# A minibinder for a DUF1810 protein of Hexamita inflata

The target was a DUF1810 domain-containing protein from Hexamita inflata, possibly represented here by a single domain.

Target sequence: MKCFNKTKQVDKYNLNRFIEVQNNIYKDVVSELKVGQKESHWIWFIFPQLKDLGFSGNAKYFGIQNLEEASQYLQNEVLNQRLRECIQLVIDIQDKSISYIFNGQTDAYKFQSCLTLFKAATNEKEIFIQALKKYYNGEEDNNTLDIINQVK

Starting binder, 92 residues: SPKKILKKYKKGHKEWIKELEKALKDPKKFAEAMLKAFKENKEKREEVEGIGDPELEKEFDKIKKEHRKDMNEVQDLFDKASAEEDDDDDSR

Computed backbone of the complex, before any changes:
């Protein structure tokens, strides 16, 4: 079995909730990022952050529970490839602030939180570091780090 | 027919907006309705693209842009409804 694994890890966090939404909107996400500005509400589906950072309906349903879920997210080939492709598209945008790209500072903060979370969840950190450098002066989201580091 | 495809698309969109508005305080029901709306939108786009009529595609894209505005507005209502249950003004 090439791409399939009988492990229950995929079902543990219901990562399919991301796959199903993304399968229906991903073309639009890529198109908006290539234009250089987000026009639809998709930040939680594409650049998720820790559930505990917010209390909105999207945070309750699409929020990432902990570092283990973030690690499992990146072990999913489709989710990992899409996340990295979208981050690269953001990196490739020229002469725009991150607040312009995400059509507001709120989603710009969510992107920073997403980068911080997934950087902590993998040894393949380069793209996350690059995006943090370009748009956030290398600064990670301390609220995300505080939550990740309080677990032991 | 092309006109029938666009008419069904507009009607389906209006029905999904109503369902989303009914689910504003139930995140699971909202997410389920949103997924079904996204699935229908993708299916209609594929149906239009499969016909290959440039004028139909142009008209579909115009309607899709208007529908995107409606979807953004209901999503904003969803965030407001959920935030009213929370004490914290989360700048995150």
């Amino acid at each position: 079995m090439k791409c399939f694994n009988k492990t229950k890890q995929v079902d543990k966090y219901n990562l399919n909730r991301f796959i199903e939404v993304q399968n229906n909107i991903y073309k639009d996400v890529v198109s908006e990022l290539k234009v250089g500005q987000k026009e639809s509400h998709w930040i939680w589906f594409i650049f998720p952050q820790l559930k505990d950072l917010g209390f909105s309906g999207n945070a309750k349903y699409f929020g990432i529970q902990n570092l283990e879920e973030a690690s499992q997210y990146l072990q999913n080939e489709v989710l990992n490839q899409r996340l990295r492709e979208c981050i690269q598209l953001v990196i490739d945008i020229q002469d725009k602030s991150i607040s312009y790209i995400f059509n507001g500072q709120t989603d710009a903060y969510k992107f920073q939180s997403c980068l911080t979370l997934f950087k902590a969840a993998t040894n393949e950190k380069e793209i996350f570091i690059q995006a943090l450098k370009k748009y956030y002066n290398g600064e990670e989201d301390n609220n995300t780090l505080d939550i990740i580091n309080q677990v032991k | 027919s092309p006109k029938k495809i666009l008419k069904k698309y507009k009607k389906g969109h209006k029905e999904w907006i109503k369902e989303l508005e009914k689910a504003l305080k139930d995140p699971k029901k909202f997410a389920e309705a949103m997924l079904k709306a996204f699935k229908e939108n993708k299916e209609k786009r594929e149906e239009v693209e499969g016909i290959g009529d440039p004028e139909l595609e142009k008209e579909f894209d115009k309607i899709k842009k208007e529908h995107r505005k409606d979807m953004n507005e209901v999503q904003d209502l969803f965030d407001k409804a959920s935030a009213e249950e929370d004490d914290d003004d989360d700048s995150r």

The site on the target combined nonpolar side chains (Val21, Ile25, Trp44, Phe45, Tyr61, Phe62) with charged ones (Lys27, Asp28, Glu32, Glu39) and hydrogen-bonding partners (Asn24, His41, Ser56, Asn58). The binder faced it with helices 2 and 3. Below, target residues are marked as such, and all others belong to the binder.

All structures and binding outcomes were computed predictions, not measurements. Each trial altered the best design so far, called the incumbent, and was compared with it.

## 1. p.Lys28Ile/p.Lys42Leu/p.Ser82Glu

In helix 2, Lys28 grazed target Tyr61 and Lys42 lay against target Asn24. In helix 3, Ser82 touched target Ser56 and hydrogen-bonded to the backbone of target Gly57. The changes made predicted binding far weaker and were discarded. No reliable binding geometry emerged, leaving the cause unresolved.

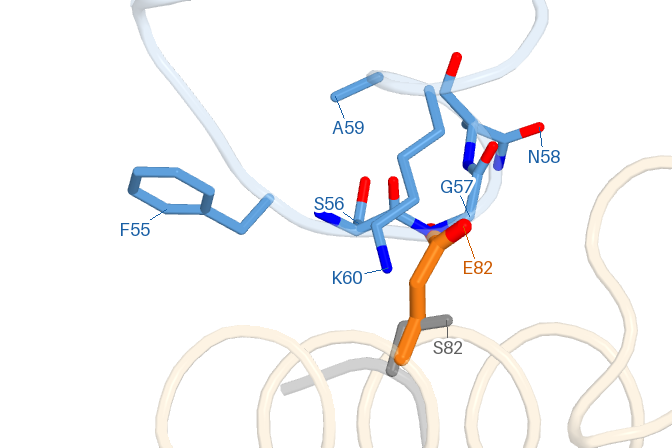
Change p.Ser82Glu is overlaid on the earlier pose, with the old side chain gray, the new one orange and target Phe55 through Lys60 blue. The close-ups each come from a single predicted structure, whose polar contacts are dashed; the text counts only contacts that most of the models share.

## 2. p.Lys39Leu

Lys39, in helix 2, rested against target Asn24. With leucine there, the modelled interaction was severely undermined, and lysine stayed. The variant could not be placed with confidence; a branched, nonpolar side chain may have been a poor neighbor for the target's amide.

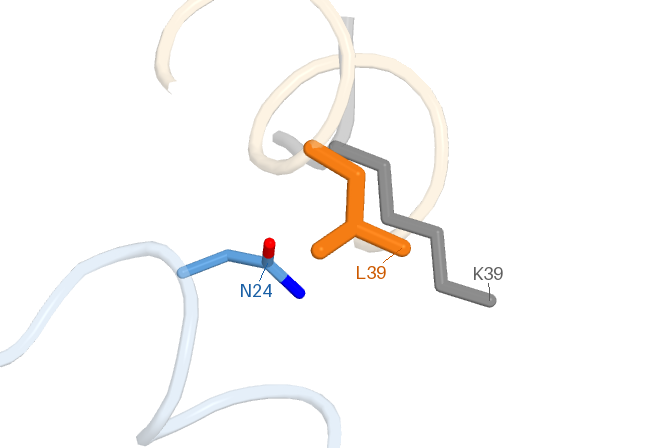
Change p.Lys39Leu is overlaid on the earlier pose beside target Asn24.

## 3. p.Arg45Trp

Arg45, in helix 2, sat near another positive charge, target Lys27. For predicted binding, tryptophan was highly detrimental and was rejected. No dependable pose resulted. Any relief of repulsion was perhaps outweighed by putting a bulky, rigid ring against a charged surface.

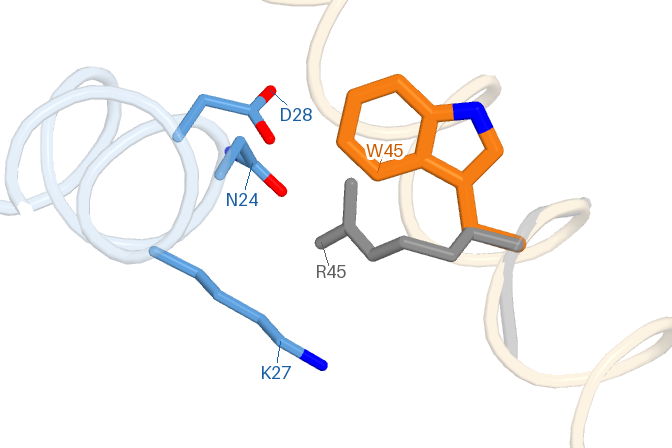
Change p.Arg45Trp is overlaid on the earlier pose near target Asn24, Lys27 and Asp28.

## 4. p.Gln75Ser/p.Asp76Met/p.Arg92His

In helix 3, Gln75 touched target His41 and Asp76 hydrogen-bonded to it. The terminal Arg92 hydrogen-bonded to target Ser113 and paired with target Asp141. The changes were predicted to destabilize the complex and were dropped. Ser75 still touched target His41, but Met76 and His92 had no lasting partners, so lost polar bonds were a plausible cause.

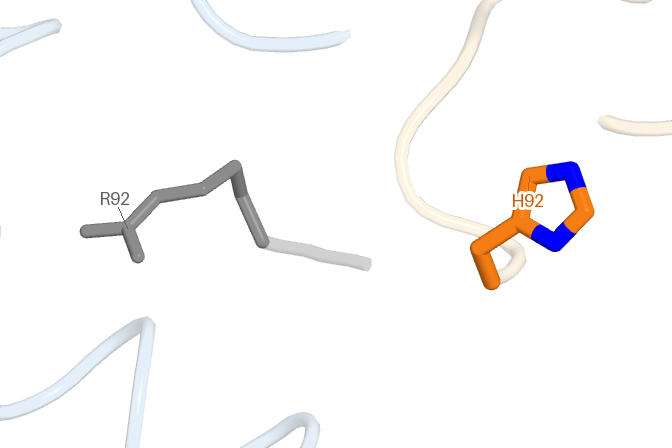
Change p.Arg92His appears with the old binder overlaid on the new pose and no target residue near enough to draw.

## 5. p.Ala31Ile/p.Lys64His

Ala31, in helix 2, contacted target Tyr61 and Phe62, while Lys64, in helix 3, formed a salt bridge with target Asp28. The pair made predicted binding stronger and entered the incumbent.

Ile31 met only target Tyr61, and His64 merely brushed target Asp28, which now paired with Arg45. Asp79 gained contact with target Trp44, while Pro27, Met34 and Leu35 lost target Gly57, Phe62 and Glu20, respectively. The benefit may have come from this rearrangement, and neither change could be credited alone.

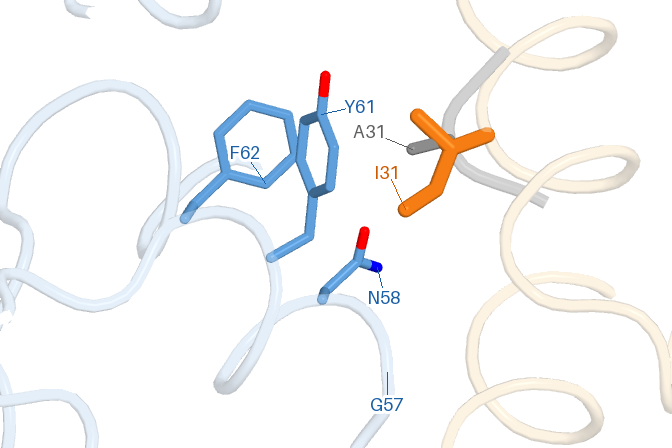
Change p.Ala31Ile is shown with target Gly57, Asn58, Tyr61 and Phe62.

## 6. p.Asp79Glu

Asp79, in helix 3, lay against target Trp44 and Ser56. Owing to this change, the modelled interaction was reinforced, and glutamate was carried forward. Glu79 kept both contacts and added hydrogen bonds to target Ser56 and Asn58. Its extra methylene probably brought the same carboxylate within reach of these donors.

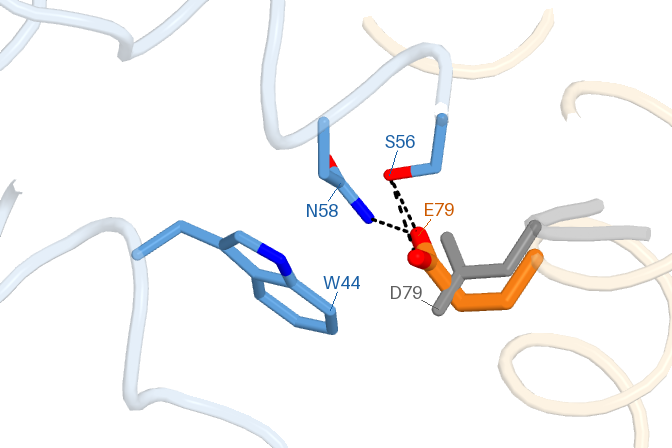
Change p.Asp79Glu is shown with target Trp44, Ser56 and Asn58.

## 7. p.Phe38Ser/p.Phe78Tyr/p.Glu79Lys

Phe38, in helix 2, nestled against target Val21, Ile25 and Phe45. Phe78 lay over target Gly57 and Asn58, next to the hydrogen-bonded Glu79. For predicted binding, the set was strongly detrimental, and the incumbent stood. No trustworthy pose was found. Removing a hydrophobic ring and reversing the charge at position 79 could each have contributed.

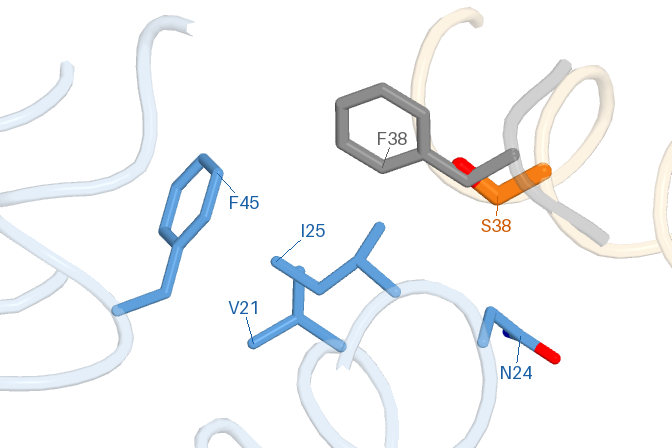
Change p.Phe38Ser is overlaid on the earlier pose among target Val21, Asn24, Ile25 and Phe45.

## 8. p.Phe38Leu/p.Arg45Phe/p.Glu85Ala

Phe38 covered its nonpolar patch, Arg45 paired with target Asp28, and Glu85, in the tail, had no regular partner. The changes greatly destabilized the computed complex and were discarded. Leu38 touched target Asn24 and Ile25 but missed target Val21 and Phe45. Phe45 and Ala85 of the binder made no lasting contact, although Glu79 settled against target Asn58. Poorer hydrophobic coverage and the missing salt bridge were both likely costs.

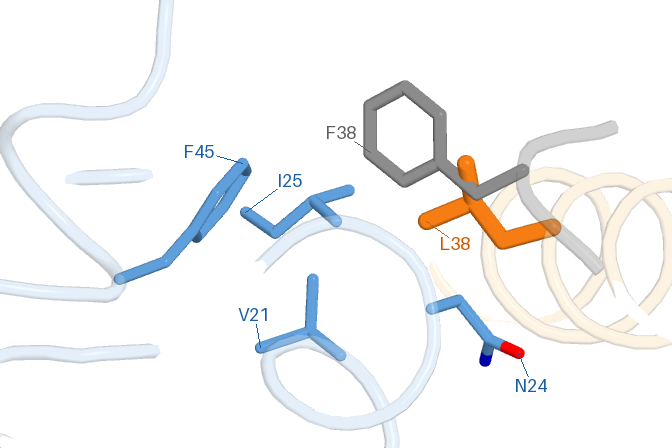
Change p.Phe38Leu is shown with target Val21, Asn24, Ile25 and Phe45.

## 9. p.Glu73Lys/p.Asp86Ser

Neither Glu73, in helix 3, nor Asp86, in the tail, consistently touched the target in the incumbent. The changes left predicted binding about the same and were not kept. Lys73 remained unengaged, and Ser86 hydrogen-bonded to target Lys60. A bond from a presumably mobile tail may have been worth little.

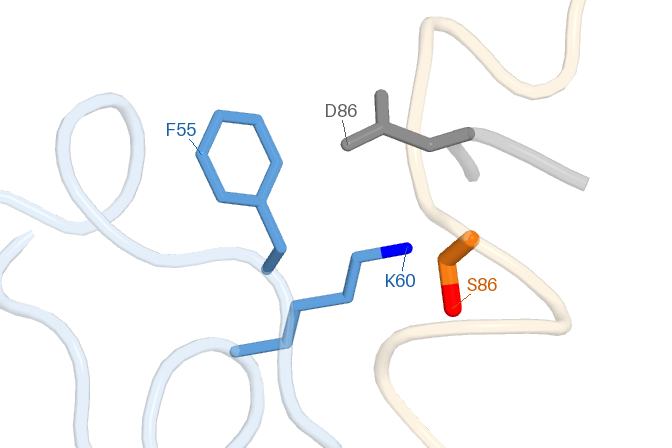
Change p.Asp86Ser appears near target Phe55 and Lys60, with the old binder overlaid on the new pose.

## 10. p.Glu79Ala

Glu79 leaned on target Trp44 and Ser56 and hydrogen-bonded to target Ser56 and Asn58. Due to its truncation, the predicted interaction was badly undermined, so glutamate remained. Ala79 held none of these contacts, supporting the inference that this position needed both reach and a hydrogen-bond acceptor.

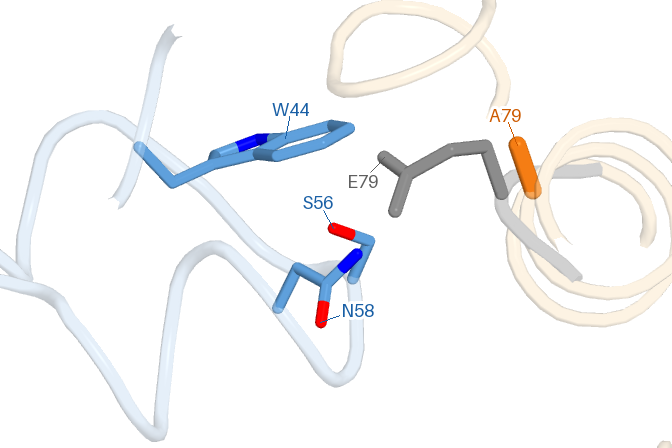
Change p.Glu79Ala is shown with target Trp44, Ser56 and Asn58.

## 11. p.Phe38Tyr/p.Glu49Thr/p.Asp76Glu

Phe38 occupied the nonpolar patch, Glu49 in helix 2 paired with target Lys27, and Asp76 touched and hydrogen-bonded to target His41. For predicted binding, the combination was detrimental and was set aside. Tyr38 and Glu76 preserved their predecessors' contacts, whereas Thr49 disengaged. The lost salt bridge was the most visible explanation, though the tyrosine hydroxyl might also have carried a cost.

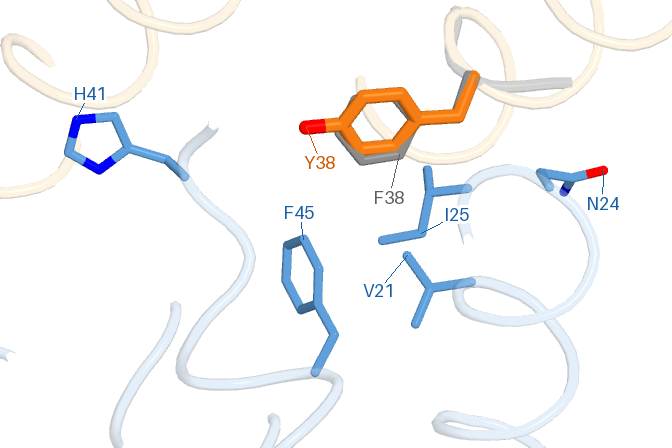
Change p.Phe38Tyr is shown with target Val21, Asn24, Ile25, His41 and Phe45.

## 12. p.Met34Gln/p.Arg45Trp

Met34, in helix 2, contacted target Phe45, and Arg45 paired with target Asp28. The changes sharply destabilized the modelled complex and were rejected. Gln34 hydrogen-bonded to target Asn58 instead, Phe38 gained contact with target Asn24, and Trp45 only skimmed target Lys27. Suspicion fell on tryptophan, which removed the salt bridge and had already fared poorly alone.

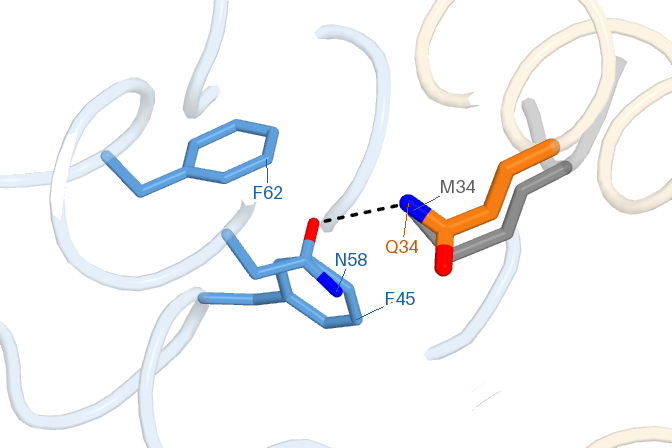
Change p.Met34Gln is shown with target Phe45, Asn58 and Phe62.

## 13. p.Phe38Arg/p.Asp76Glu

Phe38 sat against target Val21, Ile25 and Phe45, and Asp76 hydrogen-bonded to target His41. The changes made predicted binding much weaker, and the incumbent held. In a shifted pose, Arg38 touched target Asn24 and Ile25 and took over the salt bridge to target Asp28 from Arg45. Lys42 lost target Asn23 and Asn24, and Glu76 touched target His41 without a hydrogen bond. A charged side chain probably suited the nonpolar patch poorly.

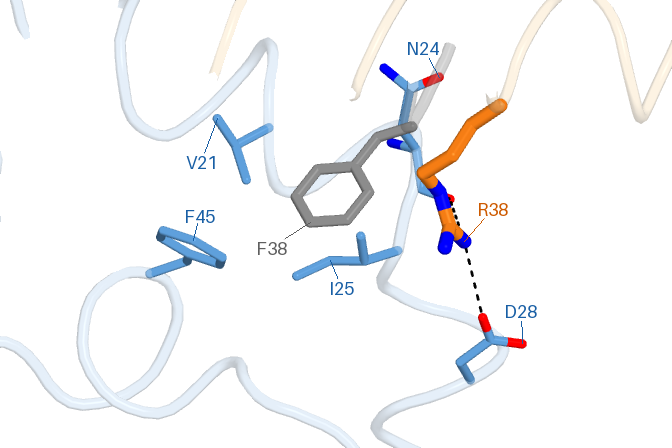
Change p.Phe38Arg is shown with target Val21, Asn24, Ile25, Asp28 and Phe45.

## 14. p.Arg68Lys/p.Gln75Met

In helix 3, Arg68 paired with target Glu39, while Gln75 touched target His41 and hydrogen-bonded to its backbone. With these changes, the predicted interaction was essentially undisturbed, and neither was adopted. Lys68 formed salt bridges with target Glu32 and Glu39, and Met75 spread across target His41, Trp44 and Phe45. The added contacts may simply have offset the lost hydrogen bond or a cost of replacing arginine.

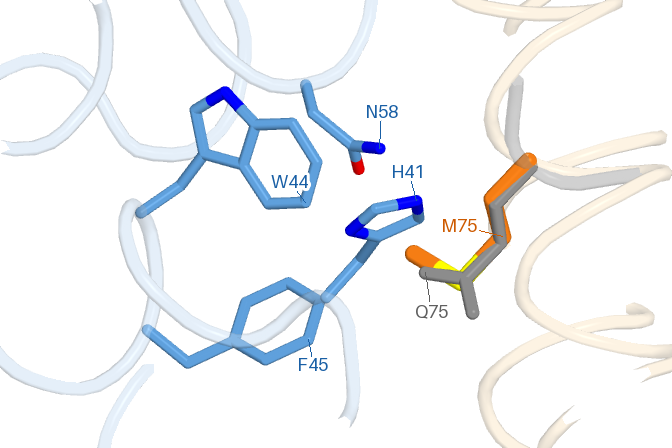
Change p.Gln75Met is shown with target His41, Trp44, Phe45 and Asn58.

## 15. p.Met34Gln/p.Gln75Met/p.Asp87Leu

Met34 met target Phe45, Gln75 engaged target His41, and Asp87, in the tail, had no stable partner. For predicted binding, the set was beneficial, and it joined the incumbent.

Gln34 hydrogen-bonded to target Asn58, Met75 covered target His41, Trp44 and Phe45, and Leu87 grazed target Phe55. Glu79 gained packing and a backbone hydrogen bond at target Asn58, which Phe78 ceased to touch. Positions 34 and 75 may have complemented each other, with one taking over the aromatic contact as the other turned polar, but no change was tested alone.

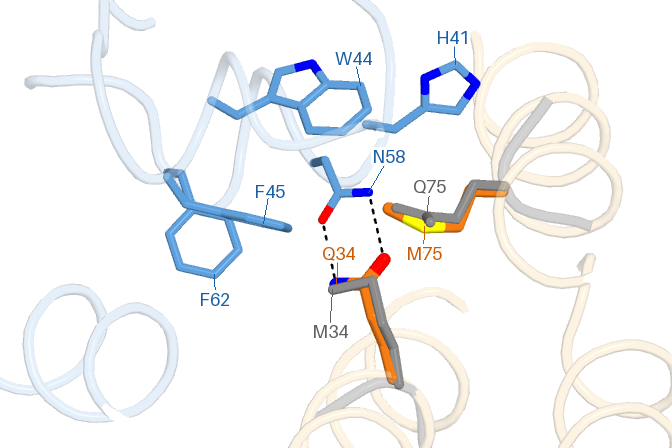
Changes p.Met34Gln/p.Gln75Met are shown with target His41, Trp44, Phe45, Asn58 and Phe62.

## 16. p.Pro27Asp/p.Lys42Ser/p.Arg45Trp

In helix 2, Pro27 had no persistent contact, Lys42 rested on target Asn24, and Arg45 touched target Lys27 while pairing with target Asp28. The changes were predicted to destabilize the complex severely and were discarded. No credible pose was available to explain this, but it matched every earlier attempt at an aromatic residue in binder position 45.

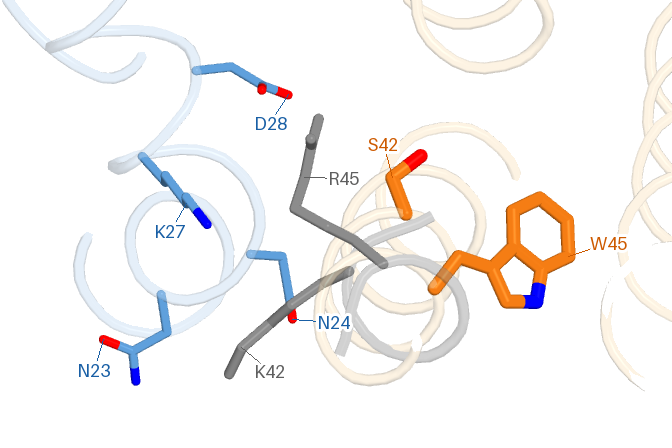
Changes p.Lys42Ser/p.Arg45Trp are overlaid on the earlier pose near target Asn23, Asn24, Lys27 and Asp28.

## The resulting design

The best design came from trial 15 and carried p.Ala31Ile/p.Met34Gln/p.Lys64His/p.Gln75Met/p.Asp79Glu/p.Asp87Leu. Its interface was modelled with confidence, and its predicted binding was far stronger than at the start.

Final sequence: SPKKILKKYKKGHKEWIKELEKALKDPKKFIEAQLKAFKENKEKREEVEGIGDPELEKEFDKIHKEHRKDMNEVMDLFEKASAEEDLDDDSR

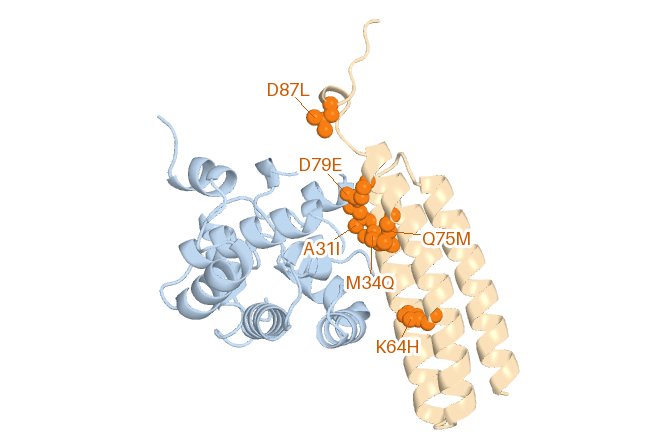
The whole final complex shows the target in pale blue, the binder in pale orange and the side chains that differ from the start as orange spheres.

On helix 2, the predictions favored phenylalanine at position 38 against target Val21, Ile25 and Phe45, although it was never changed alone. Beyond it they favored long, charged side chains: Lys39 beside target Asn24, Arg45 opposite target Asp28 and probably Glu49 opposite target Lys27.

On helix 3, the clearest preference was for Glu79, an acceptor long enough to reach target Ser56 and Asn58. The favored designs also kept a positive charge at position 68 near target Glu39, and hydrogen bonds from Asn72 and Asp76 to target His41. Ile31 with His64, and Gln34 with Met75 and Leu87, were supported only as sets.

The predictions argued against leucine at binder position 39, aromatic rings at 45 and a shortened side chain at 79. Less directly, they disfavored small or charged residues at 38 and giving up the polar bonds of Asp76 and Arg92.